# Exploring a minibinder's interface with a YtzH-like protein

An aspartate sits midway along the binding site of the YtzH-like protein from Salipaludibacillus. It shares this largely helical surface with nonpolar leucines and isoleucines, several neutral polar residues and a series of other acidic side chains.

Target sequence: MSIDYHHQLELLNDILENQLDEHYGSHDEFHQLQSLIQSLTQNPDVPLELKQTLAAIEQYAYQHDQEGQHAISPSPELSQWIQAVQSTNQQLK

Starting minibinder: SDEEEERQLEIFLRLLEGRIAHYERKIAALPEDSPKGRYARRRYAKFISIYEKIAGQLRRVLARRRAARQ

Computed backbone of the complex, before any changes:
Amino acid sequence: MSIDYHHQLELLNDILENQLDEHYGSHDEFHQLQSLIQSLTQNPDVPLELKQTLAAIEQYAYQHDQEGQHAISPSPELSQWIQAVQSTNQQLK
Amino acid sequence: SDEEEERQLEIFLRLLEGRIAHYERKIAALPEDSPKGRYARRRYAKFISIYEKIAGQLRRVLARRRAARQ
């Protein structure tokens, strides 16, 4: 059995939903998001329409990590990214 | 390639272990003997259980791949 990218997407959503719910993101979480997205981007099985969302999430994580901005305000973009990842992933959490 | 796939499995296993530790820290920080604390503890324990199951599968796959090379 090789790793299913759907499990990687589930972990991605877990991190983002937790940050949105808690209004906080730790340095470790932003690093985890960047690492996870780099792995997903290299996987050719990941649907092409998701790659743009992944790039946006990676930029979000990079900016918060670089600026030391741990407070997370609810935003339409964050909710839209979570929804896009969920709808691409056929298995609901 | 087999080497690239194994590397991706190892990276993901490390991420899962990090999330397990994250939720273990949240449980350790919860106040005891409150309805909110009991609910949160149960919720975080559920995430740990899910991630430990996936991590266990990954460890078994990695072990089988390494054994097959010897």

Every structure and binding effect here is a prediction model's presumably reasonable guess, and none has been measured.

That aspartate, target Asp14, initially forms a salt bridge with binder Arg19 and hydrogen bonds with binder Tyr23 and Tyr51. The binder's first helix also lays Phe12 and Leu15 against target Leu11 and Leu36, and pairs Lys26 with target Glu22. Below, all replacements and residues belong to the binder unless marked as the target's.

## Round 1: p.Arg19Ser and p.Ile50Arg

Assuming the binder acquires p.Arg19Ser and p.Ile50Arg, the complex is predicted to be more stable. Arg19 lies against target Leu11 and Ile15 and pairs with target Asp14 and Glu29, whereas the small Ser19 hydrogen-bonds to target Gln32. On the second helix, where Ile50 has no lasting contact, Arg50 takes over the bridge to target Asp14.

Elsewhere, His22 gains target Glu29 and Arg43 gains target Asn18 and Asp21, while Phe12 loses target Leu11. The new polar network may outweigh the losses. Both replacements enter the running best.

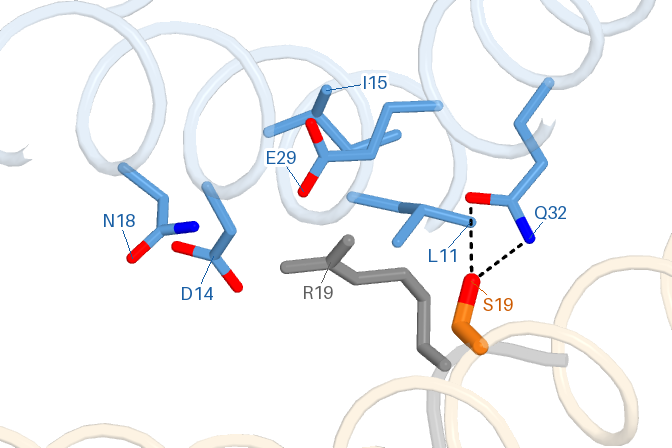
Close-up of p.Arg19Ser, with the old side chain gray, the new one orange, and target residues including Asp14, Glu29 and Gln32 blue. In every panel, a dashed line is a polar contact in that particular model; the discussion ignores those that don't recur across predictions.

## Round 2: p.Phe12His and p.Leu58Asn

The binder is changed by p.Phe12His and p.Leu58Asn, and predicted binding is impaired. His12 stays against target His7 and Gln8 but lacks the phenylalanine's contact with target Leu36. Asn58 gives up a faint contact with target Ile3. Polar side chains plausibly cover these greasy spots less well, and neither is kept.

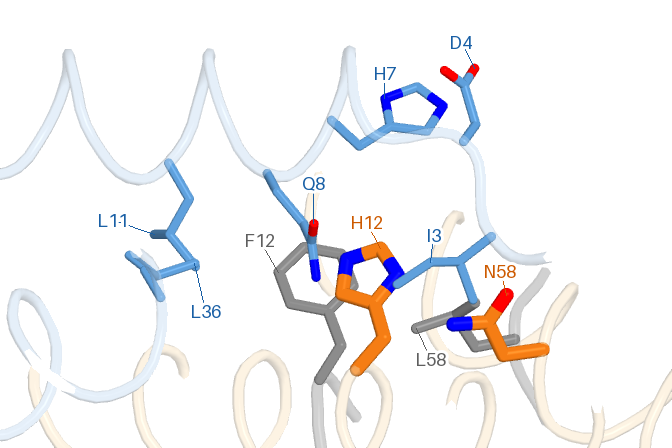
The p.Phe12His and p.Leu58Asn replacements with target Ile3, His7, Gln8 and Leu36.

## Round 3: p.Leu16Val and p.Arg43Phe

From what the model says, p.Leu16Val with p.Arg43Phe likely diminishes binding greatly. The variant cannot be placed reliably, so its contacts are unknown. In the running best, which stands, Leu16 only grazes target Leu11, while Arg43 bonds to target Asn18 and Asp21. Phenylalanine offers neither a charge nor a side-chain hydrogen-bond donor, making it the likelier cause.

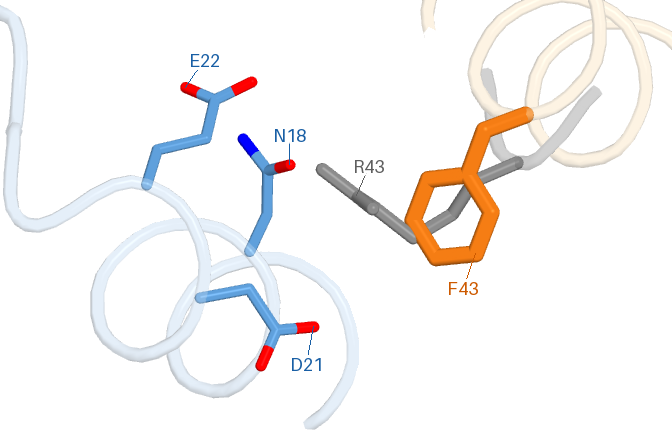
The p.Arg43Phe replacement with target Asn18, Asp21 and Glu22.

## Round 4: p.Leu9Arg and p.Leu15Phe

With p.Leu9Arg and p.Leu15Phe, engagement with the target is expected to fade. Arg9 reaches target Ile3, which Leu9 does not steadily do. Phe15 retains the leucine's contacts with target Gln32 and Leu36 but misses target Ser35. Farther along, His22 trades target Glu29 for target Asp28, and Lys26 loses target Glu22, perhaps because the helix shifts. The pair is dropped.

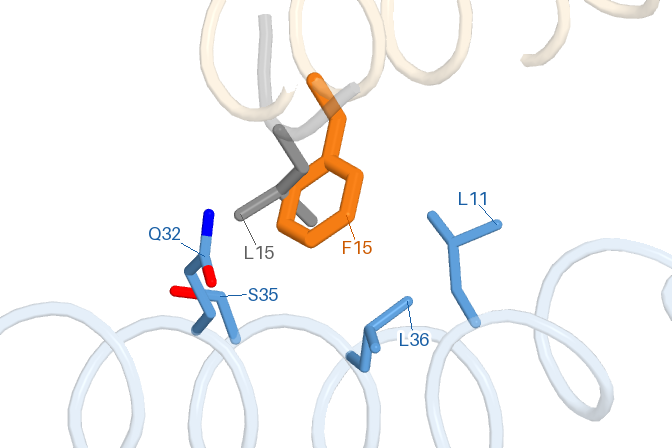
The p.Leu15Phe replacement with target Gln32, Ser35 and Leu36.

## Round 5: p.His22Asn and p.Gln57Arg

Together, p.His22Asn and p.Gln57Arg are predicted to be a wash. The shorter Asn22 merely brushes target Glu29, losing the histidine's hydrogen bond. Arg57 turns a glancing contact with target His7 into a hydrogen bond, and Gln8 gains one to target Gln42. Gains and losses may cancel, and the running best is unchanged.

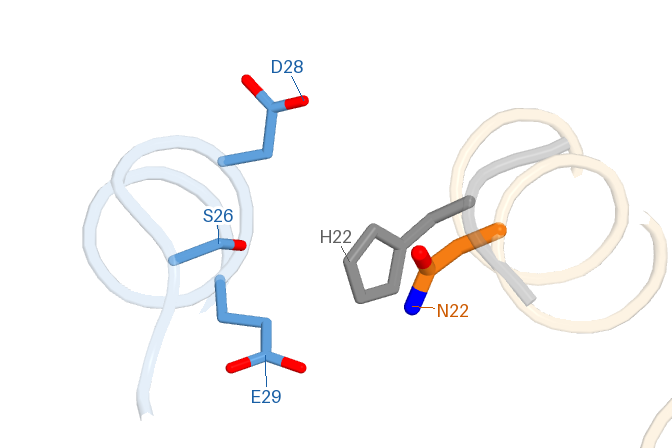
The p.His22Asn replacement with target Ser26, Asp28 and Glu29.

## Round 6: p.Leu16Val and p.Leu58Phe

Once p.Leu16Val and p.Leu58Phe are made, the modelled interaction stays about as in the running best. Val16 skims target Leu11 just as leucine does. The larger Phe58 settles against target Ile3 and His7 without net benefit, and neither replacement is kept. Valine's apparent harmlessness here points further toward the loss of Arg43 as the trouble in round 3.

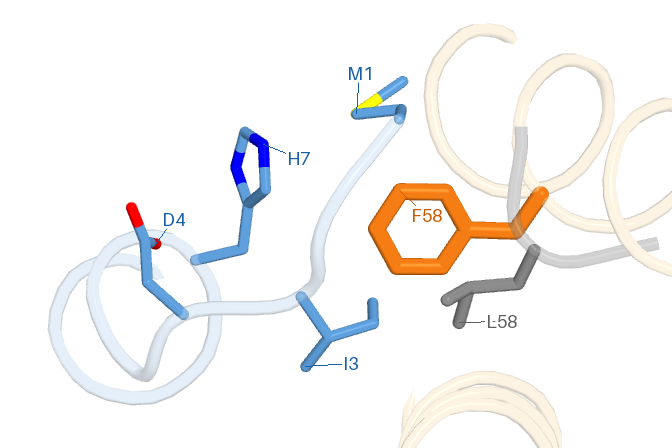
The p.Leu58Phe replacement with target Ile3 and His7.

## Round 7: p.Arg43Tyr and p.Leu58Arg

If the binder takes on p.Arg43Tyr and p.Leu58Arg, the complex is predicted to be far less stable. No trustworthy arrangement emerges. Tyrosine cannot reproduce the salt bridge from Arg43 to target Asp21, and Arg58 puts a charge at a position near the nonpolar target Ile3. Either could contribute, and both are discarded.

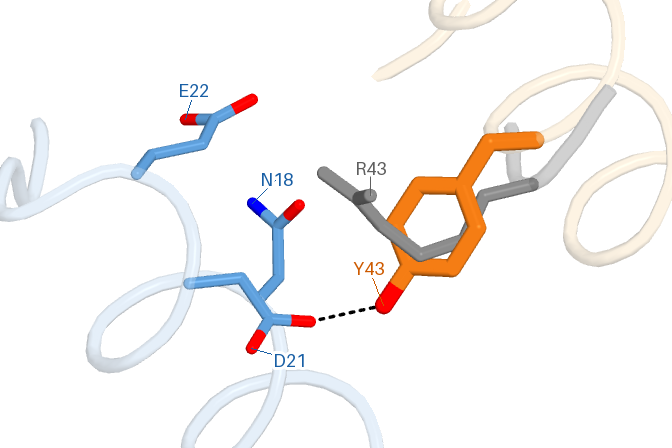
The p.Arg43Tyr replacement with target Asn18, Asp21 and Glu22.

## Round 8: p.Arg43Asn and p.Arg50Tyr

The binder receives p.Arg43Asn and p.Arg50Tyr, and what follows is a severe impairment of computed binding. The model cannot settle on a bound orientation. These replacements remove the positive charges facing target Asp21 and Asp14, which suggests that the second helix relies on charge pairing. The arginines stay.

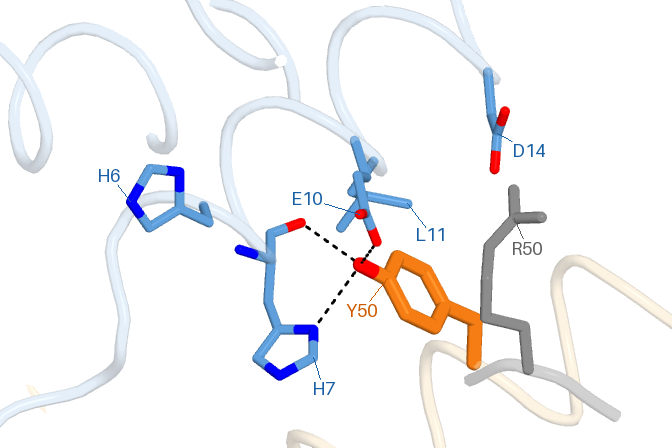
The p.Arg50Tyr replacement with target Glu10, Leu11 and Asp14.

## Round 9: p.Phe47Lys and p.Tyr51Ala

According to the model, p.Phe47Lys with p.Tyr51Ala likely diminishes binding. Phe47 rests on target Asp14, whereas Lys47 lies against target Asn18 and forms no salt bridge. Ala51 is too short to keep the tyrosine's contact with target Leu11 or its hydrogen bond to target Asp14. Stripping both rings probably leaves this area poorly covered, and the pair is rejected.

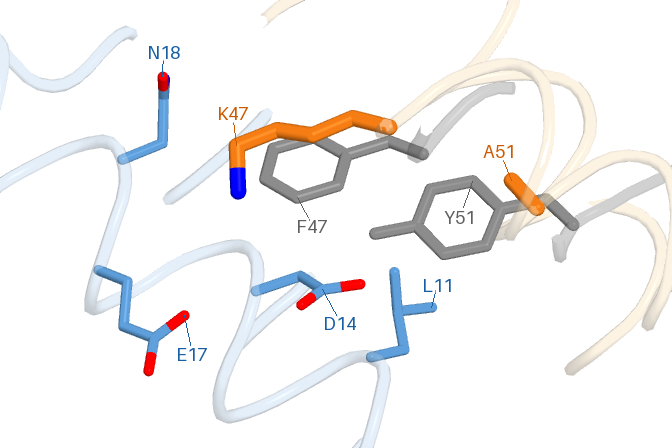
The p.Phe47Lys and p.Tyr51Ala replacements with target Leu11, Asp14 and Asn18.

## Round 10: p.Tyr23Trp and p.Lys26Arg

With p.Tyr23Trp and p.Lys26Arg, predicted engagement intensifies greatly. Tyr23 has been only lightly touching target Asp14, Ile15 and Asn18, but the broader Trp23 rests against target Asn18. Arg26 keeps the lysine's bridge to target Glu22 and adds target Glu29, a reach that suits its wide guanidinium group.

Phe12 and Leu16 also close onto target Leu11, although Phe12 leaves target Leu36. The credit cannot be divided between the replacements, and both join the running best.

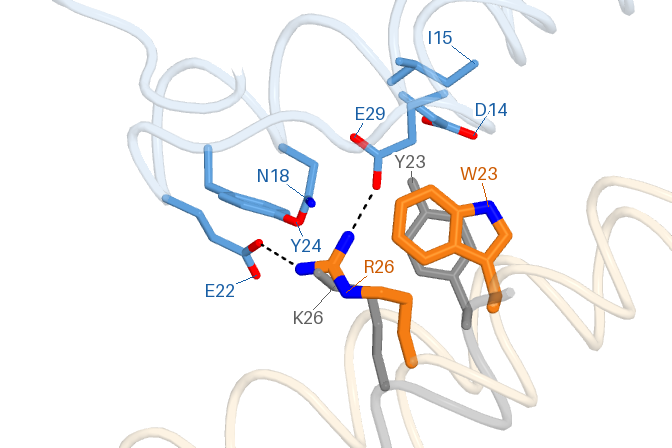
The p.Tyr23Trp and p.Lys26Arg replacements with target Asn18, Glu22 and Glu29.

## Round 11: p.Ser19Tyr and p.Arg26Lys

The combination of p.Ser19Tyr and p.Arg26Lys is predicted to be a large setback. Tyr19 exchanges the serine's hydrogen bond for one to the backbone of target Gln32 and presses against target Leu11, Ile15 and Leu36. Lys26 keeps the arginine's salt bridges, while His22 leaves target Asp28. These contacts do not readily explain the drop, though a bulky ring may crowd the interface. Neither replacement is retained.

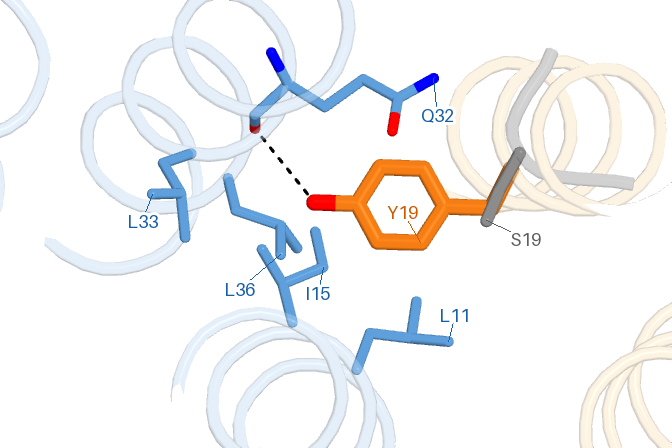
The p.Ser19Tyr replacement with target Leu11, Ile15, Gln32 and Leu36.

## Round 12: p.Phe12Arg and p.Trp23Ala

Once p.Phe12Arg and p.Trp23Ala are made, the modelled interaction is badly undermined, leaving no dependable geometry. The first helix loses the ring covering target His7, Gln8 and Leu11 along with the ring on target Asn18. Removing such widely spaced supports may unseat it. The running best stands.

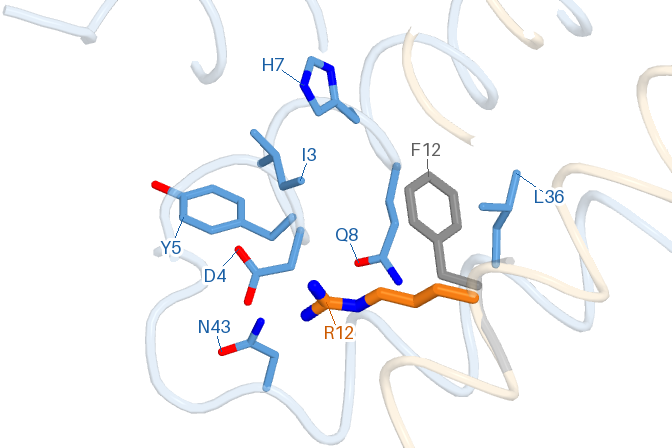
The p.Phe12Arg replacement, with the variant laid onto the earlier design's pose, beside target His7, Gln8 and Leu36.

## Round 13: p.His22Ile and p.Tyr51Ala

Assuming the binder acquires p.His22Ile and p.Tyr51Ala, the complex is expected to be about as stable as before. Ile22 still lies against target Asp28 and Glu29, without the histidine's hydrogen bond, and Ala51 again loses target Leu11 and Asp14. Renewed contacts of Phe12 with target Leu36 and Leu15 with target Gln32 may compensate.

The pair is not adopted. Its tolerance hints that Lys47 contributes to the decline in round 9, although the surrounding sequence differs.

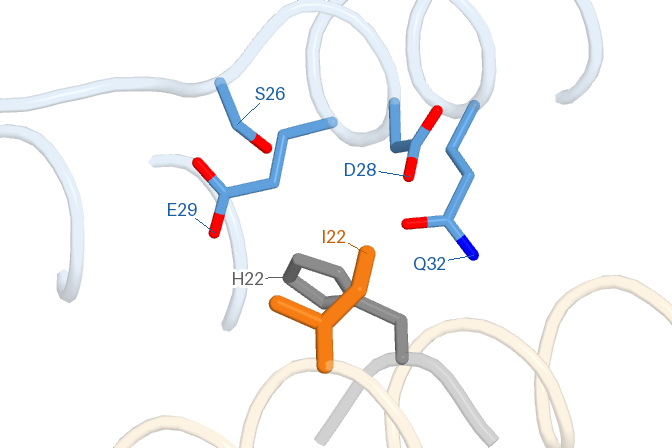
The p.His22Ile replacement with target Asp28, Glu29 and Gln32.

## Round 14: p.Phe12Ile and p.Leu15Arg

The binder is changed by p.Phe12Ile and p.Leu15Arg, and predicted binding falls sharply, with no credible placement on the target. Isoleucine is nonpolar but lacks the flat face that Phe12 presents to target His7, Gln8 and Leu11. Arginine brings a charge where Leu15 meets target Ser35 and Leu36. Either mismatch could matter, and both are set aside.

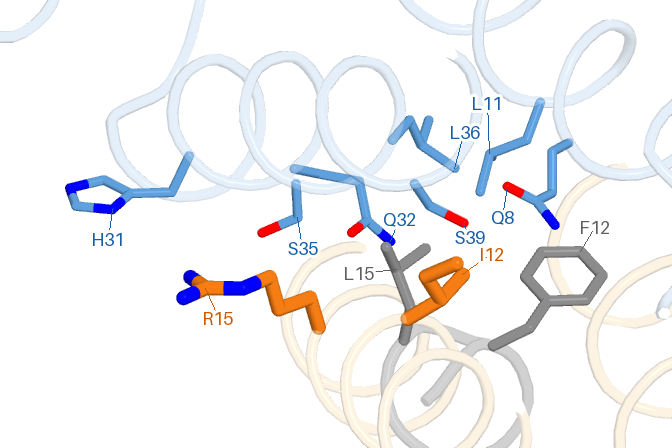
The p.Phe12Ile and p.Leu15Arg replacements with target Gln8, Leu11, Ser35 and Leu36.

## Round 15: p.Phe12Asp and p.Arg26Lys

From what the model says, p.Phe12Asp with p.Arg26Lys likely weakens binding. Asp12 touches target His7 and hydrogen-bonds to target Gln8 but abandons target Leu11, and Ser19 loses target Gln32. Because Lys26 still pairs with target Glu22 and Glu29, lost nonpolar contact is a plausible cause. The variant is dropped. The same lysine accompanies a larger fall in round 11, adding to the suspicion of Tyr19.

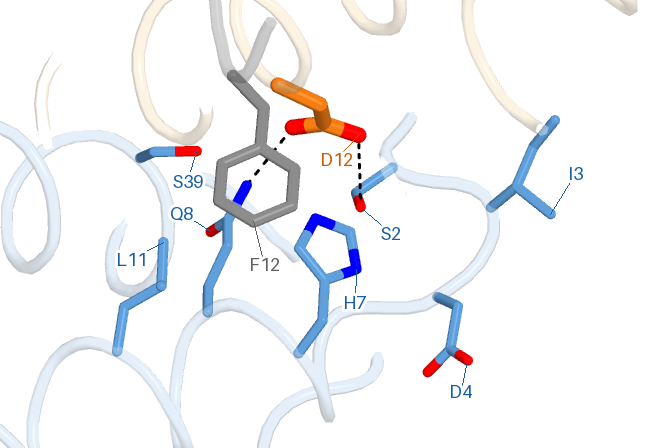
The p.Phe12Asp replacement with target His7, Gln8 and Leu11.

## Round 16: p.Arg26Leu and p.Arg65Tyr

With p.Arg26Leu and p.Arg65Tyr, computed engagement fades steeply. Leu26 cannot form the arginine's bridges to target Glu22 and Glu29, and Tyr44 also loses its hydrogen bond to target Glu22. Tyr65 finds no lasting partner, but Arg65 only grazes target Met1 anyway, so the missing charge at position 26 is the likelier explanation. Neither is carried forward.

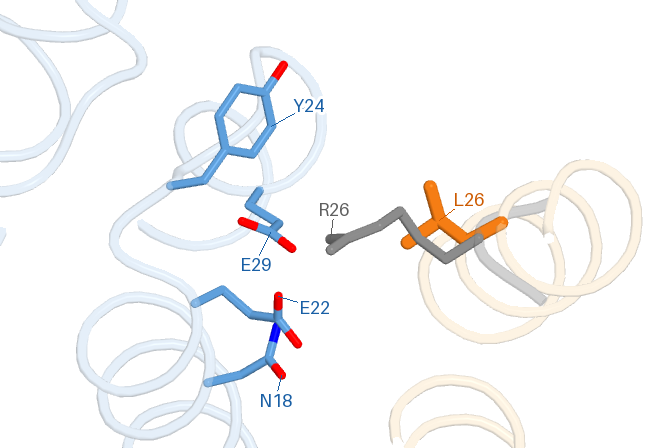
The p.Arg26Leu replacement with target Glu22, Tyr24 and Glu29.

## Round 17: p.Phe12Tyr and p.Arg26Gln

Together, p.Phe12Tyr and p.Arg26Gln are a major predicted setback. Tyr12 stays on target His7 and Gln8 and hydrogen-bonds to the former's backbone, but loses target Leu11. Gln26, polar yet neutral, holds neither target Glu22 nor target Glu29. This again fits a need for positive charge, though the tyrosine may share the blame. The running best is unchanged.

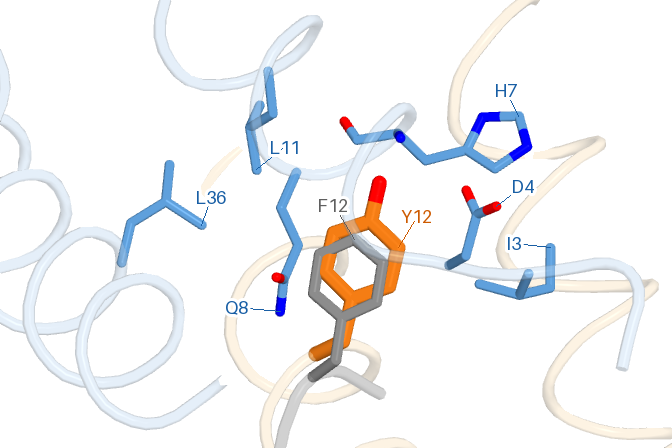
The p.Phe12Tyr replacement with target His7, Gln8 and Leu11.

## Round 18: p.Phe12Gln and p.His22Arg

Once p.Phe12Gln and p.His22Arg are made, the predicted interaction is severely undermined, and the structure is too uncertain to read. Glutamine removes the ring beside target Leu11. Arginine might seem suited to target Asp28 and Glu29, which His22 contacts, but any such attraction fails to rescue the variant, and it is discarded.

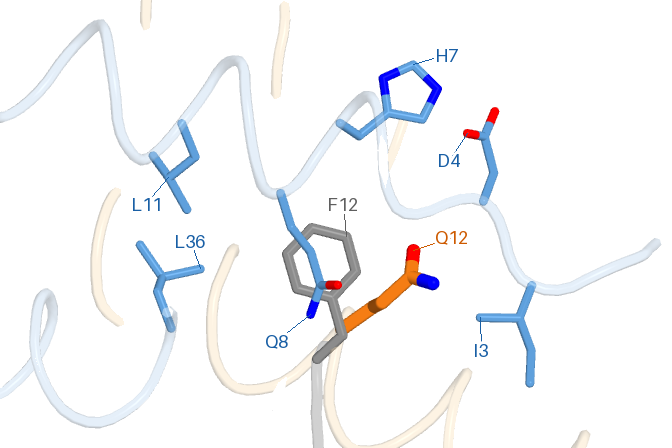
The p.Phe12Gln replacement with target His7, Gln8, Leu11 and Leu36.

## The resulting design and the target's preferences

The overall best is the design from round 10, carrying p.Arg19Ser, p.Tyr23Trp, p.Lys26Arg and p.Ile50Arg. It is predicted to bind far better than the start, with a confidently modelled interface.

Final sequence: SDEEEERQLEIFLRLLEGSIAHWERRIAALPEDSPKGRYARRRYAKFISRYEKIAGQLRRVLARRRAARQ

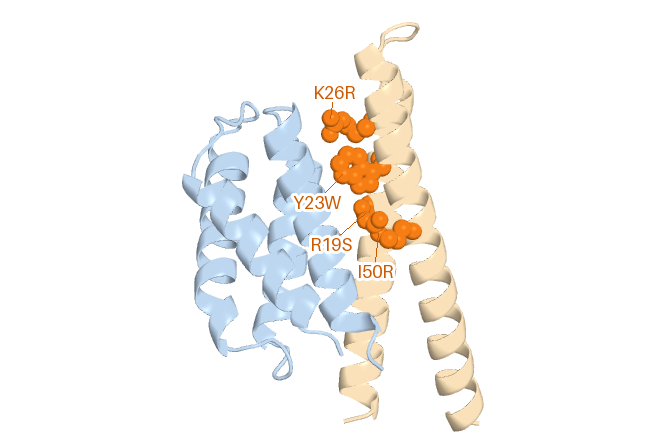
The whole final complex, with the target pale blue, the binder pale orange and side chains that differ from the start as orange spheres.

The predictions favor positive charges facing the target's acidic residues: Arg26 at target Glu22 and Glu29, Arg43 at target Asp21, and Arg50 at target Asp14. They also favor nonpolar cover from Phe12 around target His7, Gln8 and Leu11 and from Leu15 at target Leu36. A small Ser19 by target Gln32, a broad Trp23 on target Asn18 and probably Phe47 over target Asp14 complete the pattern.

Positions 16, 22, 51, 57 and 58 tolerate some changes. Because the replacements come in pairs, each single-position preference remains an inference. Within that limit, the predictions argue against neutral side chains at 26 or 43, any of the tested substitutes for Phe12, and extra bulk at 15 or 19, even when it adds contacts.